Researcher: The target is a nuclear transport factor 2 family protein from Actinomycetota: MSVHDDLLELERAAWKAFSSDGDSAAAFYEQVLARHVLMLLPGGLVIDDRAQIVDSMRGAPWTSFELSNERVLQLTEGSAVGAYQATARRGKSDYTALFNSTYVREGDSWRLAVHQQTPV

The starting nanobody, numbered sequentially along its chain, is: QVQLVESGGGLVQAGGSLRLSCGASGTTSNIDVMGWYRQASGKQRELVASILRMPGTIYADSVKGRFTISRDNAKNTVYLQMNSLKPEDTAVYYCKAFLVRDYRGYDYWGQGTQVTVSS

Structure prediction before any mutation:
Amino acid sequence: MSVHDDLLELERAAWKAFSSDGDSAAAFYEQVLARHVLMLLPGGLVIDDRAQIVDSMRGAPWTSFELSNERVLQLTEGSAVGAYQATARRGKSDYTALFNSTYVREGDSWRLAVHQQTPV
Amino acid sequence: QVQLVESGGGLVQAGGSLRLSCGASGTTSNIDVMGWYRQASGKQRELVASILRMPGTIYADSVKGRFTISRDNAKNTVYLQMNSLKPEDTAVYYCKAFLVRDYRGYDYWGQGTQVTVSS
């Protein structure tokens, strides 16, 4: 499988976890986070603590999501960025944002090092 | 314009509880992030808790397990349940909302409500 397919498969798995329950999302991120991680979130929020990031994933599940305009930029043999737009629904409202997920190789696994959301 | 109004502050003994509320008015748009910040006398304003569209909730380490943020989307209201209060929780608590409209981000702040925890 290509790096492109690997990264997008990881991102789709994350969204499936977000659409199941908060414990599933937290468990997924517990396993996928890199040793050093940085999240840049809407409203000027920055989180770089692993436990805080995992705990933040506990929320109400999304009822549906759609990813579009997927692209992958491989920076080095061991680092790549997955980017896309997601639209997700929960209750009566939609959330649309551009997503950046930067992965690094740690051993044989891709691990999430940077996550960024830009709501639109 | 969005306006935020906090309520529920006051004086409480250590070990006690308070529930803060912040109602948002003046918008039909969904608010992307709502949260609580606090500023103790002589200190910088710090995050207490936020509730985001994604991922979910964020808490400062000092309040984990004691404080719970929640949101009523129908009322555009965010709450902070504060249990097991300590003197170091004494501060002015501010509600914050962030939303995007027409590709621009907007921050709104409430006026603040005083919480005083006596020993």

Modeller: Every structure here is predicted, and every binding outcome is inferred from those structures rather than measured.

Researcher: What happens with L52M and R53F in the binder's CDR2, plus F98Q in CDR3?

Modeller: The variant scores far below the start and cannot be placed reliably. Originally, L52 lies against target L41 and L45, R53 hydrogen-bonds to target R90, S93 and D94, and F98 covers target P42 and G43. Disturbing any of these could be responsible.

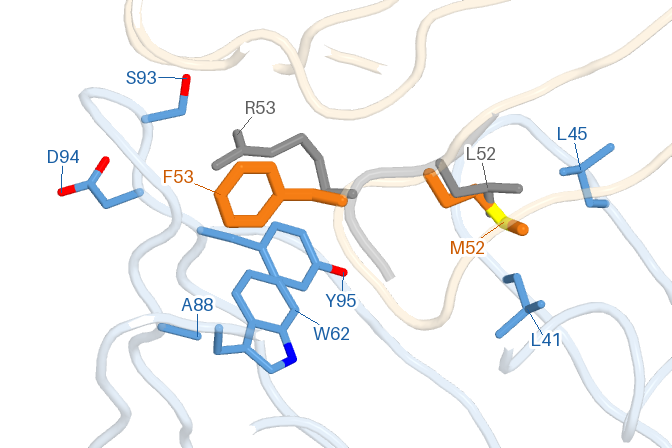
R53F and L52M near target L41, L45 and Y95, with old side chains gray, new ones orange and target residues blue. The close-ups each come from a single predicted structure, whose polar contacts are dashed; the text follows the consensus of the predictions, so the two can differ.

Researcher: And M54Y with P55Y, both in CDR2?

Modeller: Predicted binding is greatly reduced, with no dependable pose. M54 normally occupies a pocket lined by target W15, F18, Y95 and F99, while P55 meets target L41, S56 and M57. Two adjacent tyrosines may be too bulky.

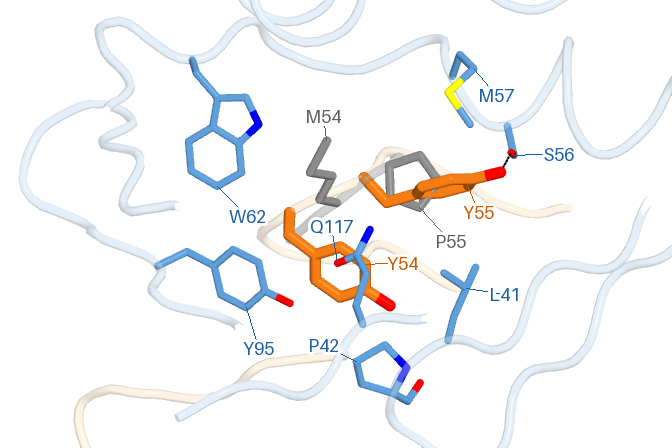
M54Y and P55Y beside target L41, M57, W62 and Y95.

Researcher: How about P55E, with Y103A in CDR3?

Modeller: It scores below the start. Glutamate keeps proline's neighbours and hydrogen-bonds to target Q117, but the binder's M54 backbone loses its own bond there. Binder positions 100 and 103 also lose touch with target V120. A charge may be costly in the largely nonpolar surroundings of 55.

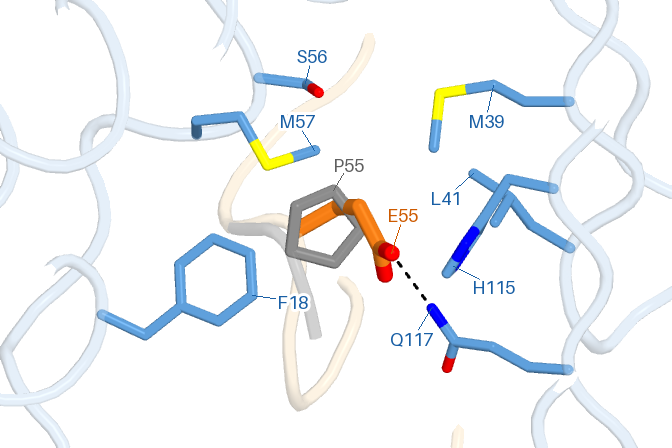
P55E among target L41, S56, M57 and Q117.

Researcher: What about N30T in CDR1, with F98Y?

Modeller: Predicted binding is essentially unchanged, so the start remains the current lead. Tyrosine covers target P42 and G43 as phenylalanine does, and the lost contacts, N30 grazing target D94 and V100 meeting target V120, appear dispensable.

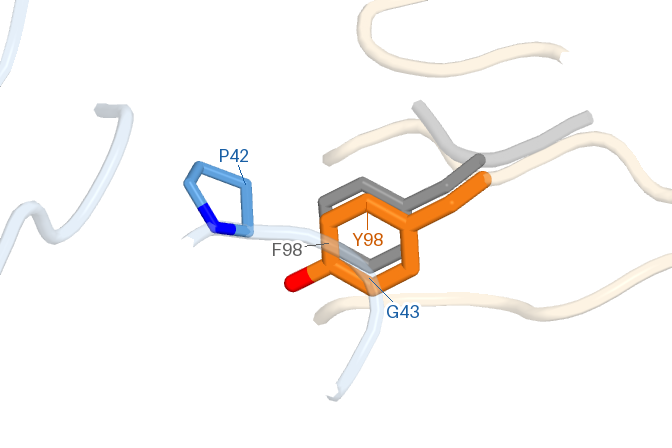
F98Y beside target P42 and G43.

Researcher: What do G56K, in CDR2, and Y103L do?

Modeller: They are expected to reduce affinity sharply, and the pose becomes uncertain. G56 makes a backbone-to-backbone hydrogen bond with target S56, a close approach that may need glycine. Y103 only brushes target V120, though this trial cannot separate the mutations.

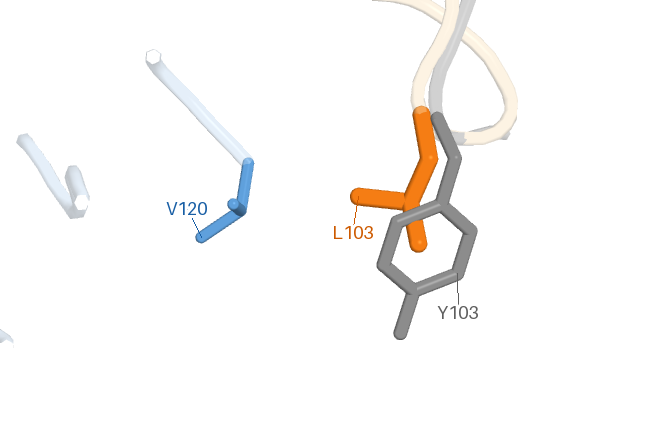
Y103L near target V120, with the variant laid onto the earlier design's pose.

Researcher: And I58L in CDR2 with V100I in CDR3?

Modeller: Predicted binding is reduced. Leucine keeps target I47 but trades Q52 for L45 and S56, while I100 keeps target P119 and loses V120. Both remain hydrophobic, which suggests that shape matters.

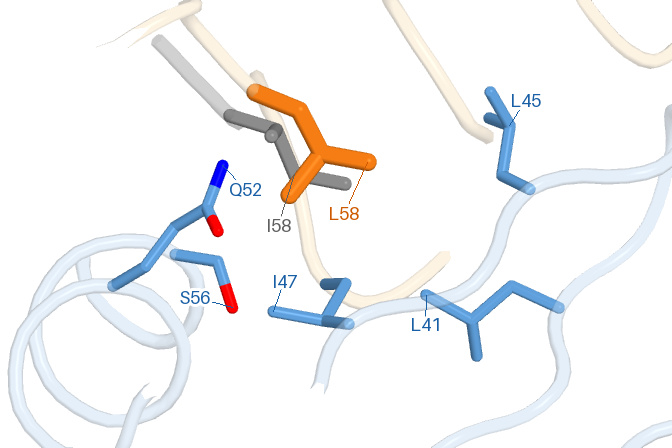
I58L among target L45, I47, Q52 and S56.

Researcher: How does S50V in CDR2 fare with V100T?

Modeller: It scores above the start and becomes the current lead. V50 skims target L45 just as serine does, and T100 retains target P119. Binder P55 gains target F18, while binder L47 and M54 lose packing against target L45 and Q117, respectively. These contacts don't clearly explain the gain.

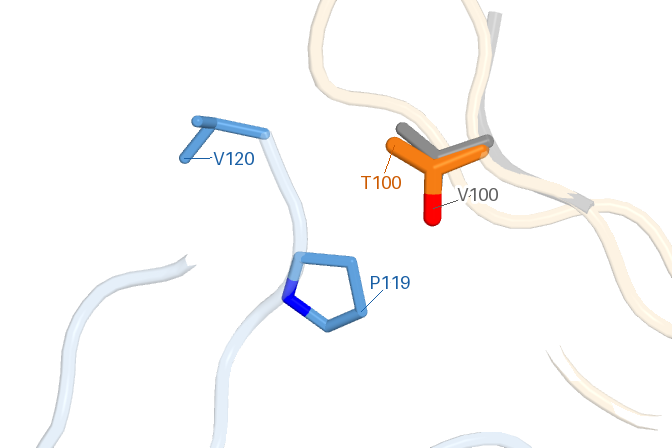
V100T beside target P119 and V120.

Researcher: From that lead, what about P55N and T100L?

Modeller: Predicted binding is much reduced, and no reliable complex emerges. Asparagine replaces a rigid, nonpolar ring nestled against target F18, L41 and M57, while leucine adds bulk near target P119. Either could hurt.

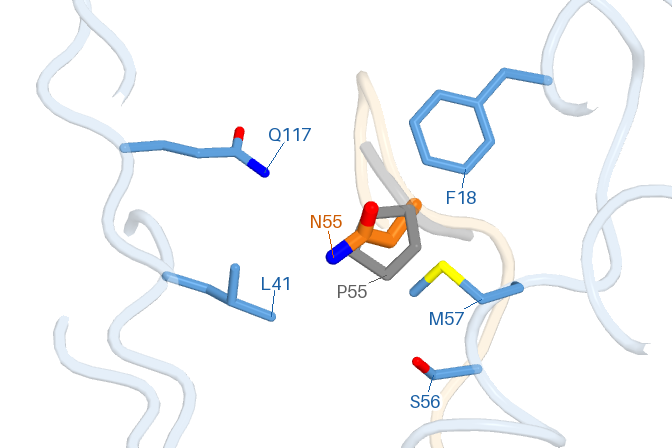
P55N among target F18, L41, S56 and M57.

Researcher: And G56R with T100G?

Modeller: This scores far below the current lead, without a trustworthy pose. Arginine may crowd the backbone pairing with target S56, and glycine removes the side chain that meets target P119.

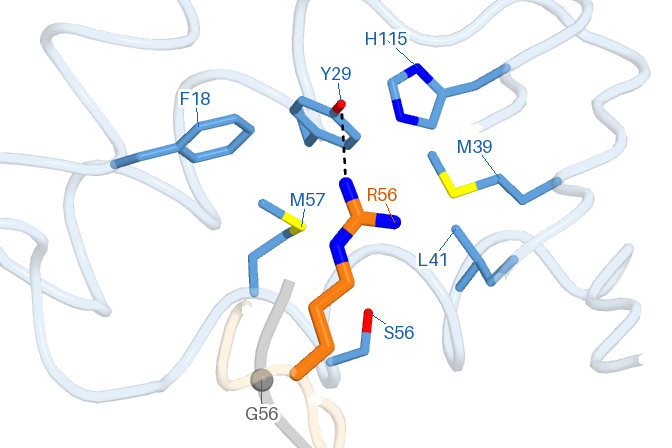
G56R near target M39, L41, S56 and M57.

Researcher: What comes of D32N in CDR1 with Y103P?

Modeller: The pair is expected to reduce affinity. Position 32 stays against target P119, and 103 has no stable contact before or after, but binder P55 loses target F18. Proline might distort CDR3, though the contacts don't establish that.

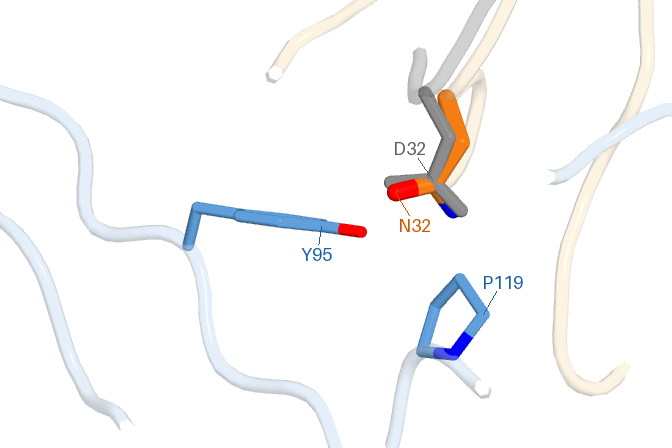
D32N near target Y95 and P119.

Researcher: What about R53Q and M54F?

Modeller: Predicted binding is improved, and both are carried forward. F54 keeps the backbone bond to target Q117 and extends its contacts to target M57, W62, Y95 and H115, plausibly filling the aromatic pocket better. Q53 gives up bonds to target S93 and D94 but removes a positive charge near target R90. Either mutation may contribute.

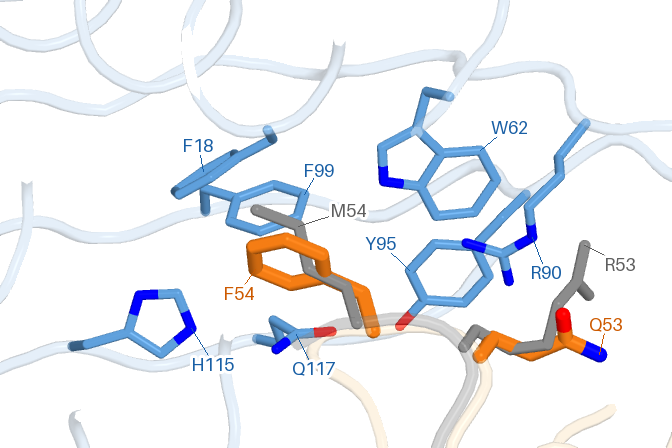
M54F and R53Q among target F18, W62, R90, Y95 and F99.

Researcher: Then F54I with G56F?

Modeller: That scores far below the current lead. I54 loses target F18 and the backbone bond to Q117. F56 reaches target M39, L41, M57 and H115 but loses the pairing with S56, while binder P55 leaves its usual neighbours. The loop appears to shift.

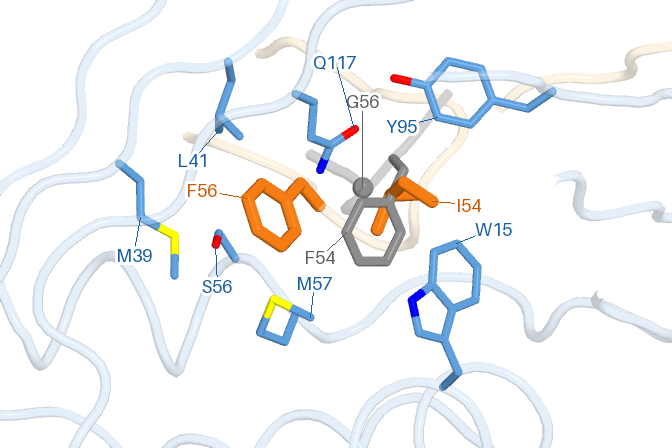
F54I and G56F among target W15, M39, L41 and Q117.

Researcher: How do N30F, P55L and Y103F fare together?

Modeller: They are expected to reduce affinity greatly. F30, L55 and F103 gain contacts with target S93, F18 and V120, respectively. However, L55 loses target S56, and the binder's F54 backbone bond switches from target Q117 to W62. Added contacts may not compensate for a reseated loop.

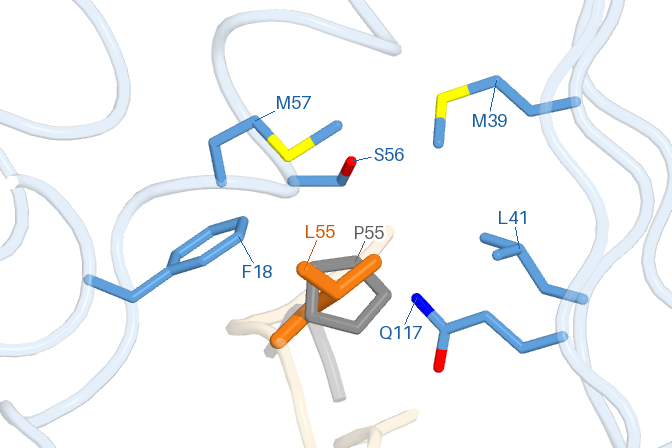
P55L among target F18, L41, S56 and M57.

Researcher: And Q53E with F54M?

Modeller: Predicted binding is reduced. E53 forms a salt bridge with target R90, but methionine loses target M57, W62, Y95 and H115, and binder L52 loses target L45. Filling the pocket may matter more than pairing those charges.

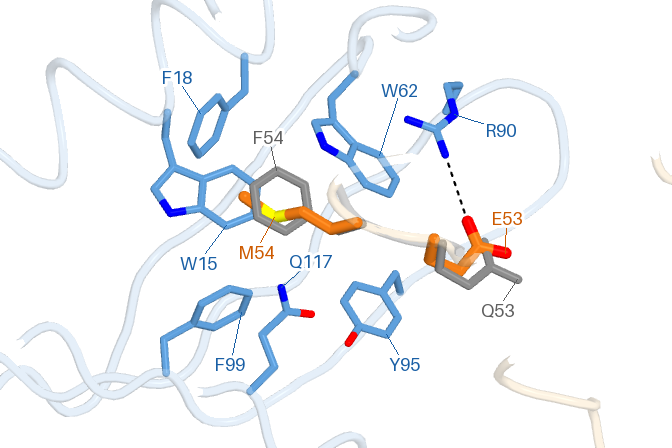
F54M and Q53E near target W15, F18, W62 and R90.

Researcher: What happens with P55H and I58Q?

Modeller: The variant scores far below the current lead. H55 hydrogen-bonds to target S56 and Q117, and Q58 to target Q52. Yet binder F54 loses target F99 and its backbone bond to Q117, and binder K64 loses its salt bridge with target D55. The new bonds seem a poor exchange.

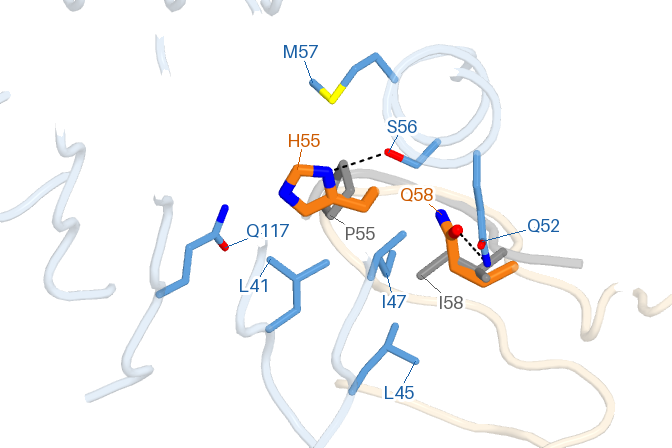
P55H and I58Q near target I47, Q52, S56 and Q117.

Researcher: What about D32N, T57K and Y103R, one in each CDR?

Modeller: They are expected to enhance affinity, and all join the current lead. Their own contacts hardly change: 32 meets target P119, 57 grazes target S56, and 103 has no steady partner. Binder Q53 gains a hydrogen bond to the target D94 backbone. The cause is unclear, especially as D32N also appears in a lower-scoring trial.

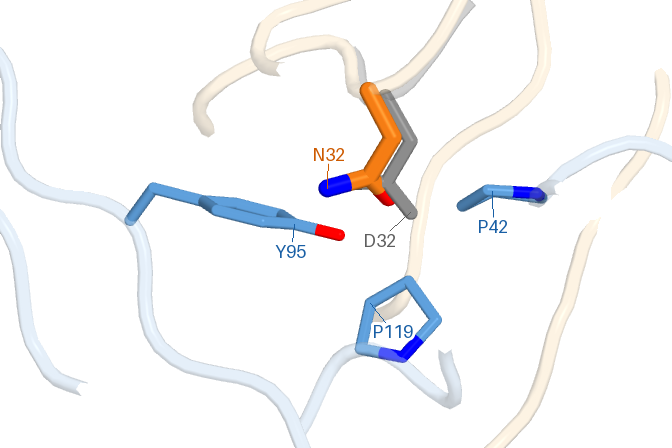
D32N near target P42, Y95 and P119.

Researcher: And F54Y with I58T?

Modeller: Predicted binding is sharply reduced. Tyrosine hydrogen-bonds to target Y29 but loses M57, W62 and Y95. Threonine bonds to target Q52 while offering target I47 less nonpolar surface, and binder Q53 loses its bond to target D94.

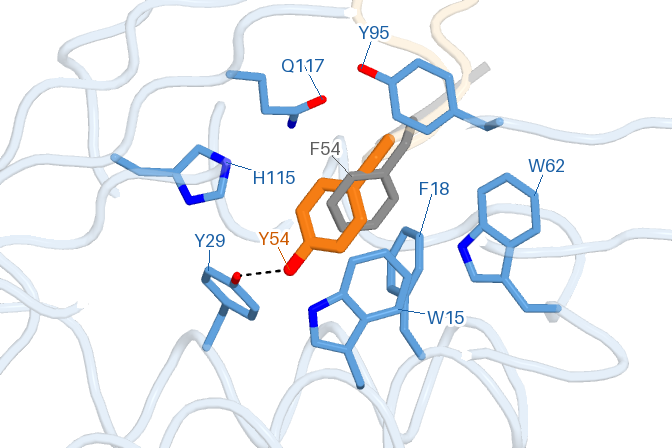
F54Y among target F18, Y29, W62 and Y95.

Researcher: What if F54Y comes with F98W?

Modeller: It scores below the current lead. Y54 makes the same trade, and W98 reaches target P119 as binder N32 and T100 lose it. The milder drop hints that I58T is costly in the previous trial, although W98 could be compensating here.

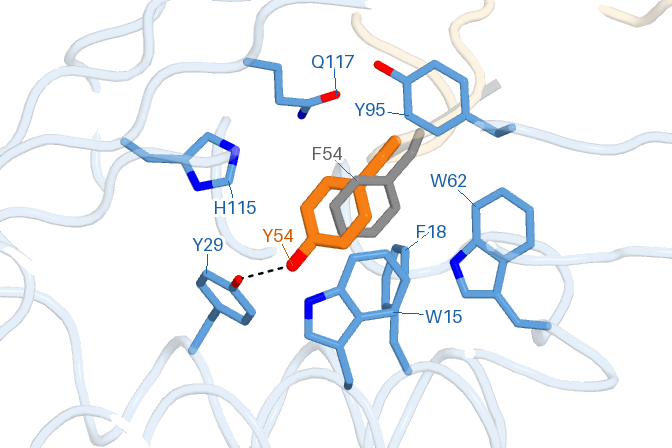
F54Y near target W15, Y29, H115 and Q117.

Researcher: How about N32T and I58G?

Modeller: These are expected to reduce affinity substantially. T32 leaves target P119 and only skims P42 and Y95, while glycine gives up the packing against target I47 and Q52. A new bond from binder D61 to target Q52 apparently cannot make up for this.

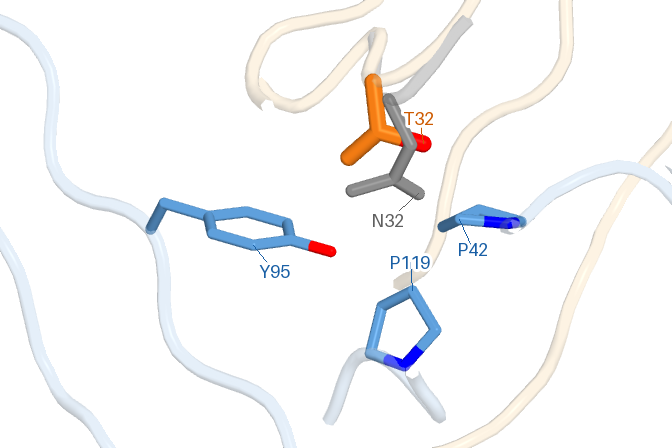
N32T near target P42, Y95 and P119.

Researcher: Which design is best overall?

Modeller: The one carrying D32N, S50V, R53Q, M54F, T57K, V100T and Y103R scores far above the start, with a confidently predicted interface: QVQLVESGGGLVQAGGSLRLSCGASGTTSNINVMGWYRQASGKQRELVAVILQFPGKIYADSVKGRFTISRDNAKNTVYLQMNSLKPEDTAVYYCKAFLTRDRRGYDYWGQGTQVTVSS

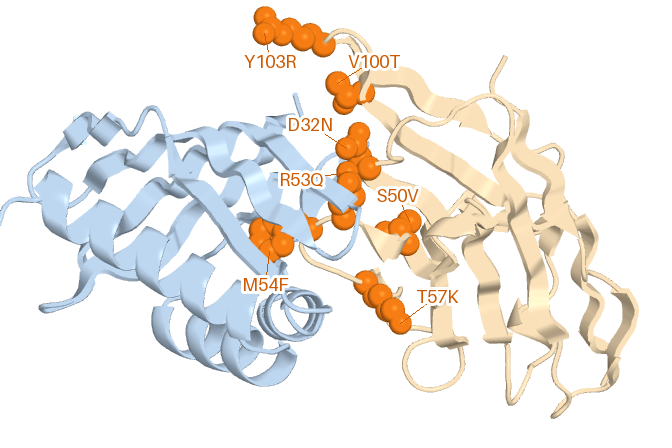
The final complex, with the target pale blue, the binder pale orange and side chains that differ from the start as orange spheres.

Researcher: So what does this target want from a binder?

Modeller: The predictions favor an interface carried by CDR2, though every trial combines mutations, so individual preferences are inferred. Phenylalanine at 54 fills the aromatic pocket, with its backbone bonded to target Q117. Proline at 55 and glycine at 56 seat the loop against target L41, S56 and M57. Hydrophobic L52 and I58 cover target L41, L45 and I47, and neutral, polar Q53 sits beside target R90. Outside CDR2, phenylalanine or tyrosine suits 98, and the modest polar side chains N32 and T100 meet target P119.

Avoid replacing P55, G56 or I58, since every variant that does so scores lower. Be wary, too, of adding hydrogen bonds or salt bridges at the expense of pocket packing or the loop's backbone bonds.